# A nanobody against oxepin-CoA hydrolase

The nanobody covered a short helical stretch and its flanking loops on bacterial oxepin-CoA hydrolase / 3-oxo-5,6-dehydrosuberyl-CoA semialdehyde dehydrogenase. All structures and rankings here were computed predictions, not laboratory measurements.

Target sequence: MRAIPFDVNDSELRETFFRRRLFEAILPLHAGTRPRWGRMTAQQMIEHLLWAFELSNGEAEVECSIPEPQRHSLKVFLYDNRPTPREFMNPVLTAGLPPLRHKGLAEATASLRVEADRFIQQASANPDATHTHPVFGPIAMEEWARSHFKHAYHHLLQFGLIGGE

Starting nanobody: QVQLQESGGGLVQAGGSLRLSCAASGTIYSLDIMGWYRQAPGKEREFVATISHGGNTLYADSVKGRFTISRDNAKNTVYLQMNSLKPEDTAVYYCAVFRLGGPGGFGVIAYWGQGTQVTVSS

Here is the predicted structure of the unmutated complex.
């Protein structure tokens, strides 16, 4: 398996990842692809990534139930250059996996492509806009980009779509 | 289960320095964030500094440039070097560990120490 360069602090690597490398890595993904850990299906994983982009794009909303000052202190994670650990749990999603939104994986992937492209455009046009992240609270577009890179990289490793270093 | 023990507090003159230590017992995971909070009498507990396992740091604006957080992952110990202390730094200082992805998938588990008193006289 090919490795993808990962440096959460490198804006060019983040943008190249969202434009190209993420979507190249998921090309072999099919409905029956199994995760290496956890119980997500391939389509659940794609829709989970899609939902995160919808949050950053202001097309979905959540509350952050983690109180200040704890949520502030957790932001150090966004700058830590290690991939998101397998034990990380999003509190909005911990009650169970949501119902599927698309007829199949191809439709979910097409929606993910659209929202990733929208994110790139919005981050360039209005970098200071904030939207609430379920773990970190309100964050601006650069912090969202770091979150998306760590989040998607984690799931690519989970599904065996990329190798470790 | 994580238990935390702070040390290094005390009485110091304004402009002086103190170094706090906090040793964690039990298992510390690579996703655990360590930090320091403080609480003055009659006030809410406030953020001072945090540090990730990889060494990334955040500071409250009121302490930036004067305080330095560090951690020793081999000893599961976090430190707070406090320089140029002011009377408004007087508080009980609490060590904390924040564990992401807590039991049942409910966000963050916080573990707190018992606190150590820092008193800065004018």
């Amino acid at each position: 398996m090919r490795a993808i360069p990962f440096d959460v602090n490198d804006s060019e690597l983040r943008e190249t990842f969202f434009r190209r490398r993420l979507f190249e890595a998921i090309l072999p993904l099919h409905a029956g692809t199994r995760p290496r850990w956890g119980r997500m299906t391939a389509q659940q994983m794609i829709e989970h990534l899609l939902w995160a982009f919808e949050l950053s794009n202001g097309e979905a909303e959540v509350e952050c139930s983690i109180p200040e000052p704890q949520r502030h202190s957790l932001k150090v994670f966004l700058y830590d250059n290690r991939p998101t650990p397998r034990e990380f749990m999003n509190p909005v999603l911990t009650a169970g996996l949501p119902p599927l939104r698309h007829k199949g994986l191809a439709e979910a992937t097409a929606s993910l492509r659209v929202e990733a492209d929208r994110f790139i455009q919005q981050a360039s046009a209005n970098p200071d806009a904030t939207h609430t992240h379920p773990v970190f609270g309100p964050i601006a577009m650069e912090e969202w980009a770091r979150s998306h890179f760590k989040h998607a990289y984690h799931h690519l490793l989970q599904f065996g779509l990329i190798g470790g270093e | 289960q994580v238990q935390l023990q702070e040390s290094g507090g005390g009485l110091v003159q304004a402009g002086g320095s103190l170094r706090l230590s906090c040793a964690a017992s039990g298992t510390i995971y690579s996703l655990d964030i360590m930090g320091w909070y403080r609480q003055a009498p009659g006030k809410e507990r406030e953020f001072v500094a945090t540090i990730s396992h990889g060494g990334n740091t955040l500071y409250a604006d009121s302490v930036k440039g004067r305080f330095t957080i560090s951690r020793d992952n081999a000893k599961n110990t976090v430190y707070l070097q406090m320089n140029s202390l002011k009377p408004e730094d007087t508080a009980v200082y609490y060590c904390a560990v924040f564990r992401l992805g807590g039991p049942g998938g409910f966000g963050v588990i916080a573990y707190w120490g018992q606190g150590t008193q820092v008193t800065v006289s004018s």

Numbering runs sequentially along each chain, with no antibody scheme. Mutated residues always belong to the nanobody, and their contact partners to the target.

## The helix and the adjoining charged loop

The first variant changed Ile33 to Thr in CDR1 and Asn56 to Asp in CDR2. Ile33 had rested on target Leu74, Val76 and Phe77, and Asn56 on Tyr79. It ranked far lower and could not be placed reliably. Threonine may have covered the hydrophobic patch poorly, or the new carboxylate may have repelled target Asp80.

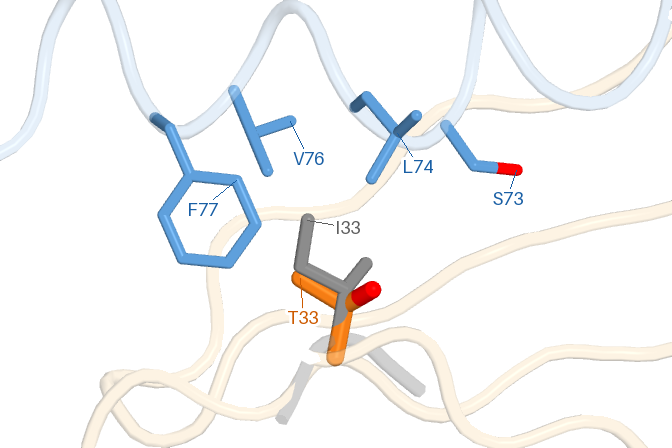
Ile33 to Thr beside target Ser73, Leu74, Val76 and Phe77, with the old side chain gray, the new one orange and the target blue. Each close-up shows one of several predicted models, with close polar atoms joined by dashes; a bond that most other predictions lack is treated as absent in the text.

Next came Ser30 to Asp, Gly54 to Ser and Pro103 to Gly, one in each CDR. Ser30 had grazed target Arg82, the Gly54 backbone had hydrogen-bonded to Asp80, and Pro103 had no steady partner. This ranked higher and became the best design so far. In a shifted pose, Asp30 formed a salt bridge with Arg82, Ser54 hydrogen-bonded to Asp80 and Arg82, and Gly103 stayed free. Better pairing with the charged loop was the likely benefit.

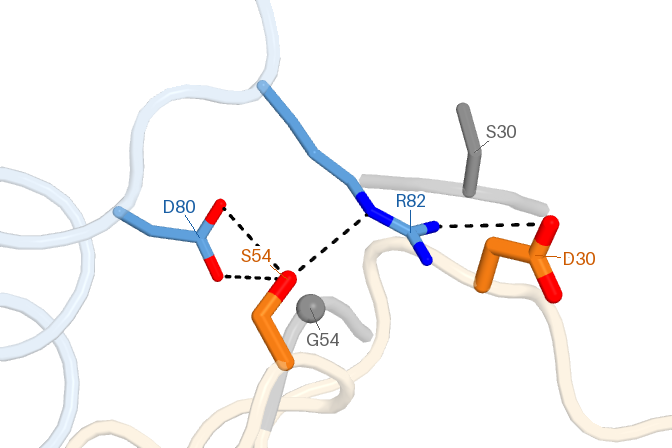
Gly54 to Ser and Ser30 to Asp beside target Asp80 and Arg82.

## The CDR2 and CDR3 contact surfaces

On that design, Ser54 to Asn was combined with Gly105 to Ile and Gly107 to Phe in CDR3. Ser54 had bridged target Asp80 and Arg82, Gly105 had made a backbone hydrogen bond with Met89, and Gly107 had brushed Phe88 and Met89. The variant ranked far lower, without a dependable pose. Bulk may have disturbed that CDR3 conformation, or asparagine may have fitted the polar bridge badly.

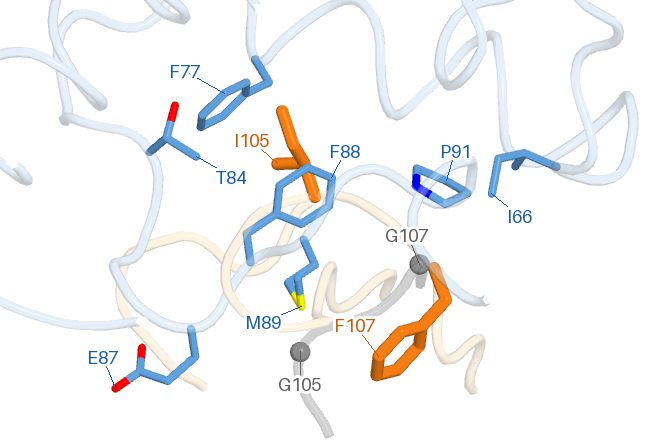
Gly105 to Ile and Gly107 to Phe, overlaid on the earlier pose near target Phe88 and Met89.

Ser52 to Leu came with Val108 to Met. The serine had sat against target Val76 and hydrogen-bonded to Asp80, while the valine touched Leu74. This pair ranked far lower, leaving the docking uncertain. Leucine cannot replace the hydroxyl's hydrogen bond, a plausible cause, though methionine may have contributed.

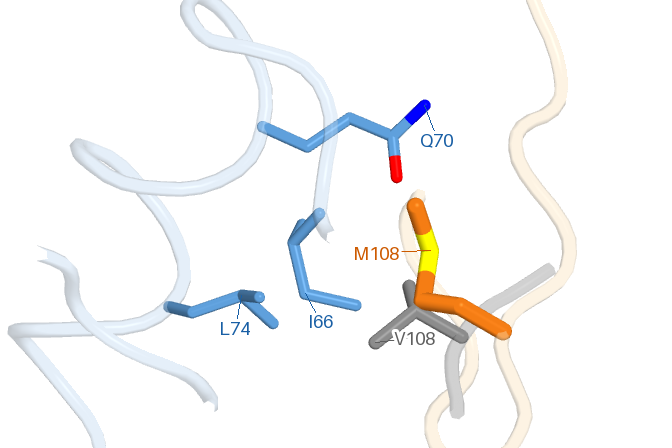
Val108 to Met, overlaid on the earlier pose near target Ile66, Gln70 and Leu74.

Another variant took Leu58 to Trp and Phe98 to Tyr. Leu58 had lain across target Lys75, Val76 and Tyr79, and Phe98 against Gln70 and Ser73. It ranked much lower, and no convincing complex emerged. One or both larger side chains may have crowded the helix.

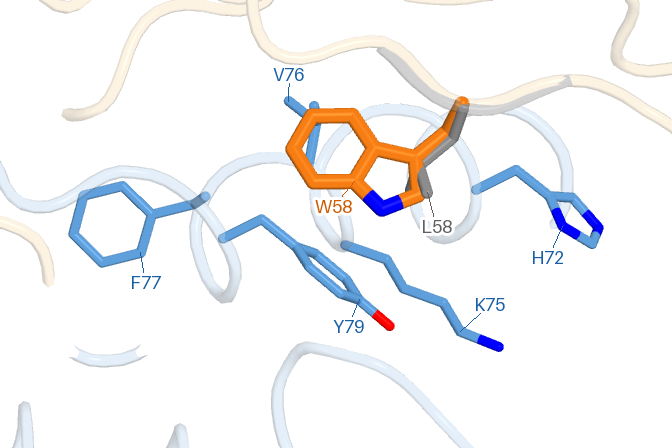
Leu58 to Trp, overlaid on the earlier pose near target Lys75, Val76 and Tyr79.

Thr50 to Met, Asn56 to Glu and Gly105 to Pro each replaced a hydrogen-bonding residue, paired respectively with target Ser73 and the backbones of Tyr79 and Met89. Together they ranked far lower, with no trustworthy placement. Proline's missing backbone NH and an acid near target Asp80 were both reasonable suspects.

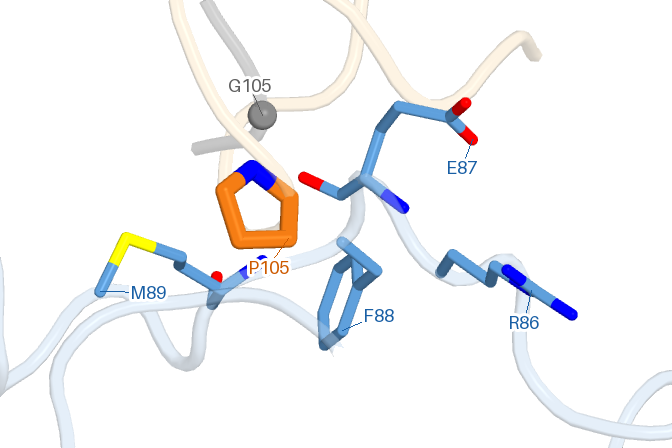
Gly105 to Pro, overlaid on the earlier pose near target Glu87, Phe88 and Met89.

Within CDR2, Ser52 to Tyr and Asn56 to Leu replaced the hydrogen-bond partners of target Asp80 and the Tyr79 backbone. The result ranked far lower and its pose was unresolved. This polar edge probably accommodated large, greasy replacements poorly.

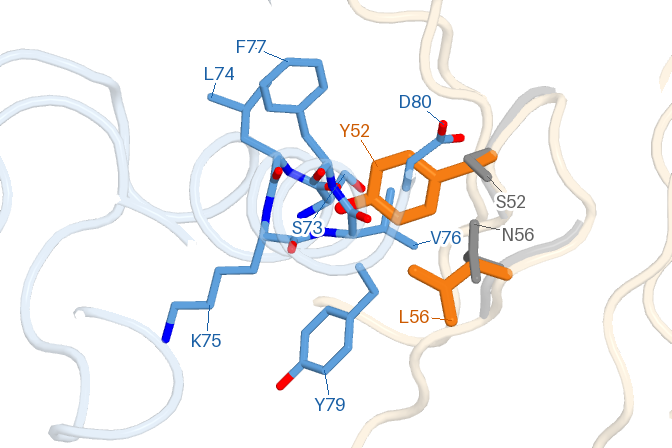
Ser52 to Tyr and Asn56 to Leu, overlaid on the earlier pose near target Val76, Tyr79 and Asp80.

## The rim along the target loop

Leu31 to Asn was paired with Phe106 to Arg. Leu31 had contacted target Arg82 and Pro85, and Phe106 had contacted Met89 and Thr94. The variant ranked higher, and both mutations were carried forward. Asn31 kept only Pro85 and Arg106 had no steady partner, so the contacts did not explain the gain.

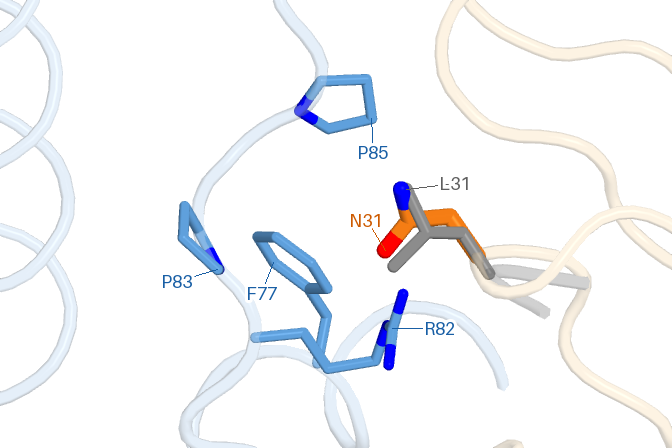
Leu31 to Asn beside target Phe77, Arg82 and Pro85.

Then came Asn56 to Thr and Gly102 to Leu. Asn56 had leaned on target Tyr79 and Asp80, bonding to the former's backbone, while Gly102 made no lasting contact. Ranking higher, this became the best design so far. Thr56 added contact with Val76 and hydrogen-bonded to Asp80 instead, and Leu102 reached Glu87. Threonine's methyl and hydroxyl seemed suited to this mixed surface, although either mutation could have supplied the gain.

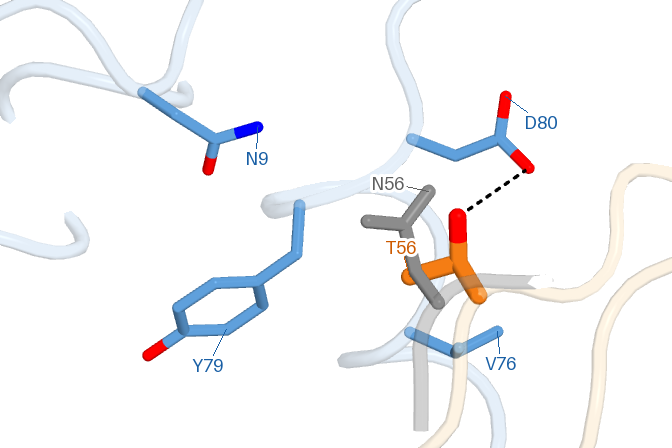
Asn56 to Thr beside target Val76, Tyr79 and Asp80.

Asn31 to Trp and Thr56 to Gln altered the contact with target Pro85 and the new hydrogen bond to Asp80. The ranking hardly moved, and neither was kept. Trp31 spread over Phe77 and Arg82 through Pro85, while Gln56 retained its packing but lost the bond. The effects may have cancelled, or both may have been small.

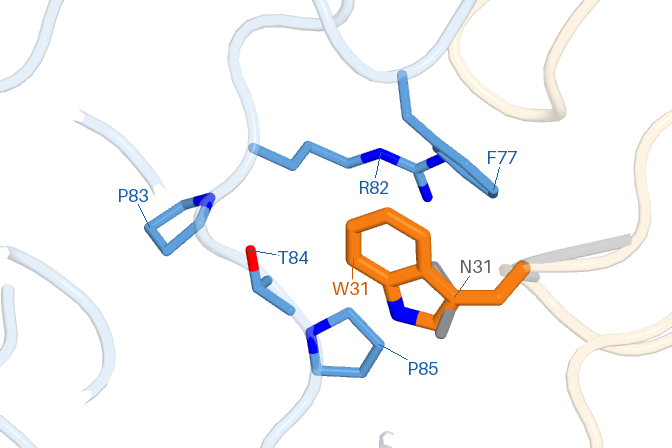
Asn31 to Trp beside target Phe77 and Arg82 through Pro85.

## The helix face and neighbouring hydrophobic patch

Thr50 to Tyr accompanied Gly105 to Val. Thr50 had rested on target Ser73 and Val76, and Gly105 by now only skimmed Thr94. This ranked about level and was set aside. Tyr50 hydrogen-bonded to His72 and the Ser73 backbone, while Val105 reached Ile66, Leu74, Phe88 and Val135. Losses elsewhere, including the bond from nanobody framework Tyr37 to Ser73, may have offset these additions.

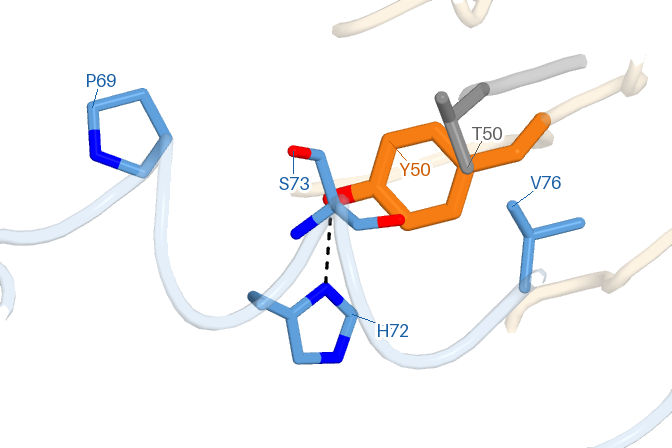
Thr50 to Tyr beside target His72, Ser73 and Val76.

Thr50 to Leu was tried with Gly107 to Tyr, changing residues that had touched target Ser73 and Val76 and, faintly, Ile66. The variant ranked lower. Leu50 kept the same partners, and Tyr107 met Ile66, Leu74, Phe88 and Pro91 and bonded to the Met89 backbone. However, nanobody Asn31, Ile33 and Tyr37 each lost an interaction, suggesting that the added bulk displaced existing contacts.

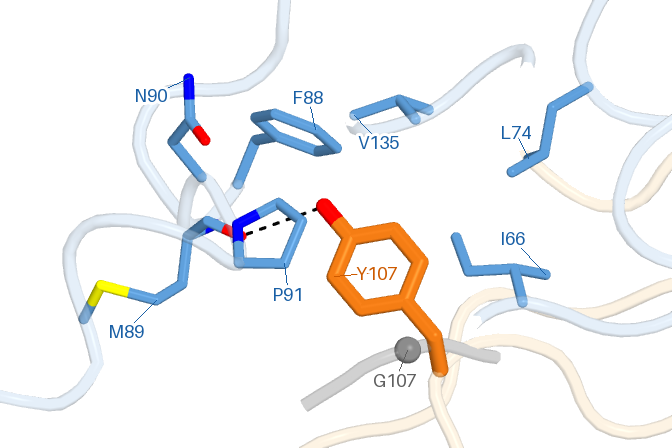
Gly107 to Tyr beside target Ile66, Leu74, Phe88, Met89 and Pro91.

## The two ends of the helix

Asp30 to Ser was combined with Ser52 to Thr. The Asp30 backbone had hydrogen-bonded to target Arg82, and Ser52 to Asp80. The rank was essentially unchanged, so neither was adopted. Both bonds survived, Ser30 added another to Arg82, and Thr52 reached Phe77. Keeping a small hydroxyl residue probably explained why threonine was tolerated.

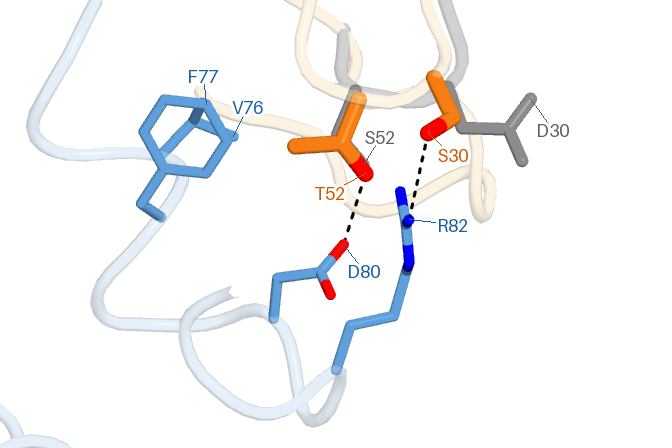
Ser52 to Thr and Asp30 to Ser beside target Val76, Phe77, Asp80 and Arg82.

Asp30 to Ser, facing target Arg82, recurred with Phe98 to Leu, where the ring had covered Pro69, Gln70 and Ser73. This ranked alongside the best design so far without replacing it. Ser30 kept the backbone bond and Leu98 touched only Gln70, which nanobody Trp112 now also contacted, perhaps compensating.

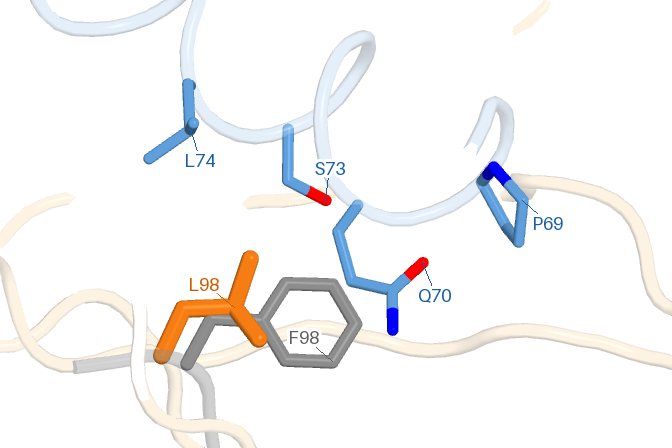
Phe98 to Leu beside target Pro69, Gln70 and Ser73.

His53 to Met, Val108 to Leu and Ala110 to Asp came together. His53 had grazed target Arg82, Val108 had touched Ile66, Gln70 and Leu74, and Ala110 had scarcely reached Gln70. The variant ranked higher, and all three were kept. Met53 remained peripheral, Leu108 lay against Gln70 and Leu74, and Asp110 hydrogen-bonded to Gln70. That carboxylate-to-amide pairing was a plausible contributor, though it was never tested alone.

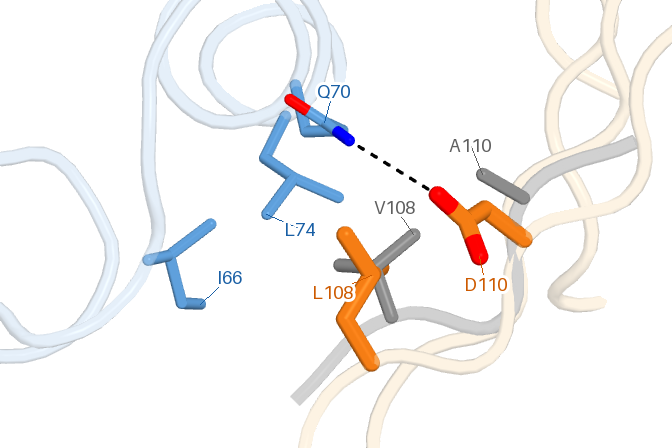
Val108 to Leu and Ala110 to Asp beside target Ile66, Gln70 and Leu74.

## The whole interface

That variant was the best overall, ranking far higher than the start with a confidently predicted interface. It carried Asp30, Asn31, Met53, Ser54, Thr56, Leu102, Gly103, Arg106, Leu108 and Asp110.

Final nanobody: QVQLQESGGGLVQAGGSLRLSCAASGTIYDNDIMGWYRQAPGKEREFVATISMSGTTLYADSVKGRFTISRDNAKNTVYLQMNSLKPEDTAVYYCAVFRLGLGGGRGLIDYWGQGTQVTVSS

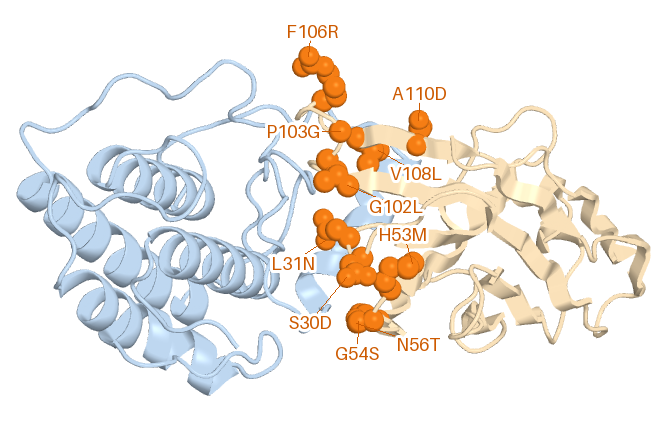
The final complex, with the target pale blue, the nanobody pale orange and side chains that differ from the start as orange spheres.

The predictions favored a hydrophobic centre with polar edges. Nanobody Ile33, Leu58, Leu100 and Leu108 covered target Leu74 through Phe77 and Phe88, while framework Tyr37 and Phe47 met Ser73. Small hydroxyl residues at nanobody positions 52, 54 and 56 suited the surface around target Asp80, and Asp110 offered Gln70 a hydrogen-bond acceptor. The backbones of nanobody residues 30 and 101 held target Arg82 and Met89.

The predictions disfavored variants with bulky residues at nanobody positions 52 or 107, acids at 56, threonine at 33 or tryptophan at 58, although each came with other mutations. Extra contact area alone did not ensure a higher rank, particularly when existing contacts with the helix were lost.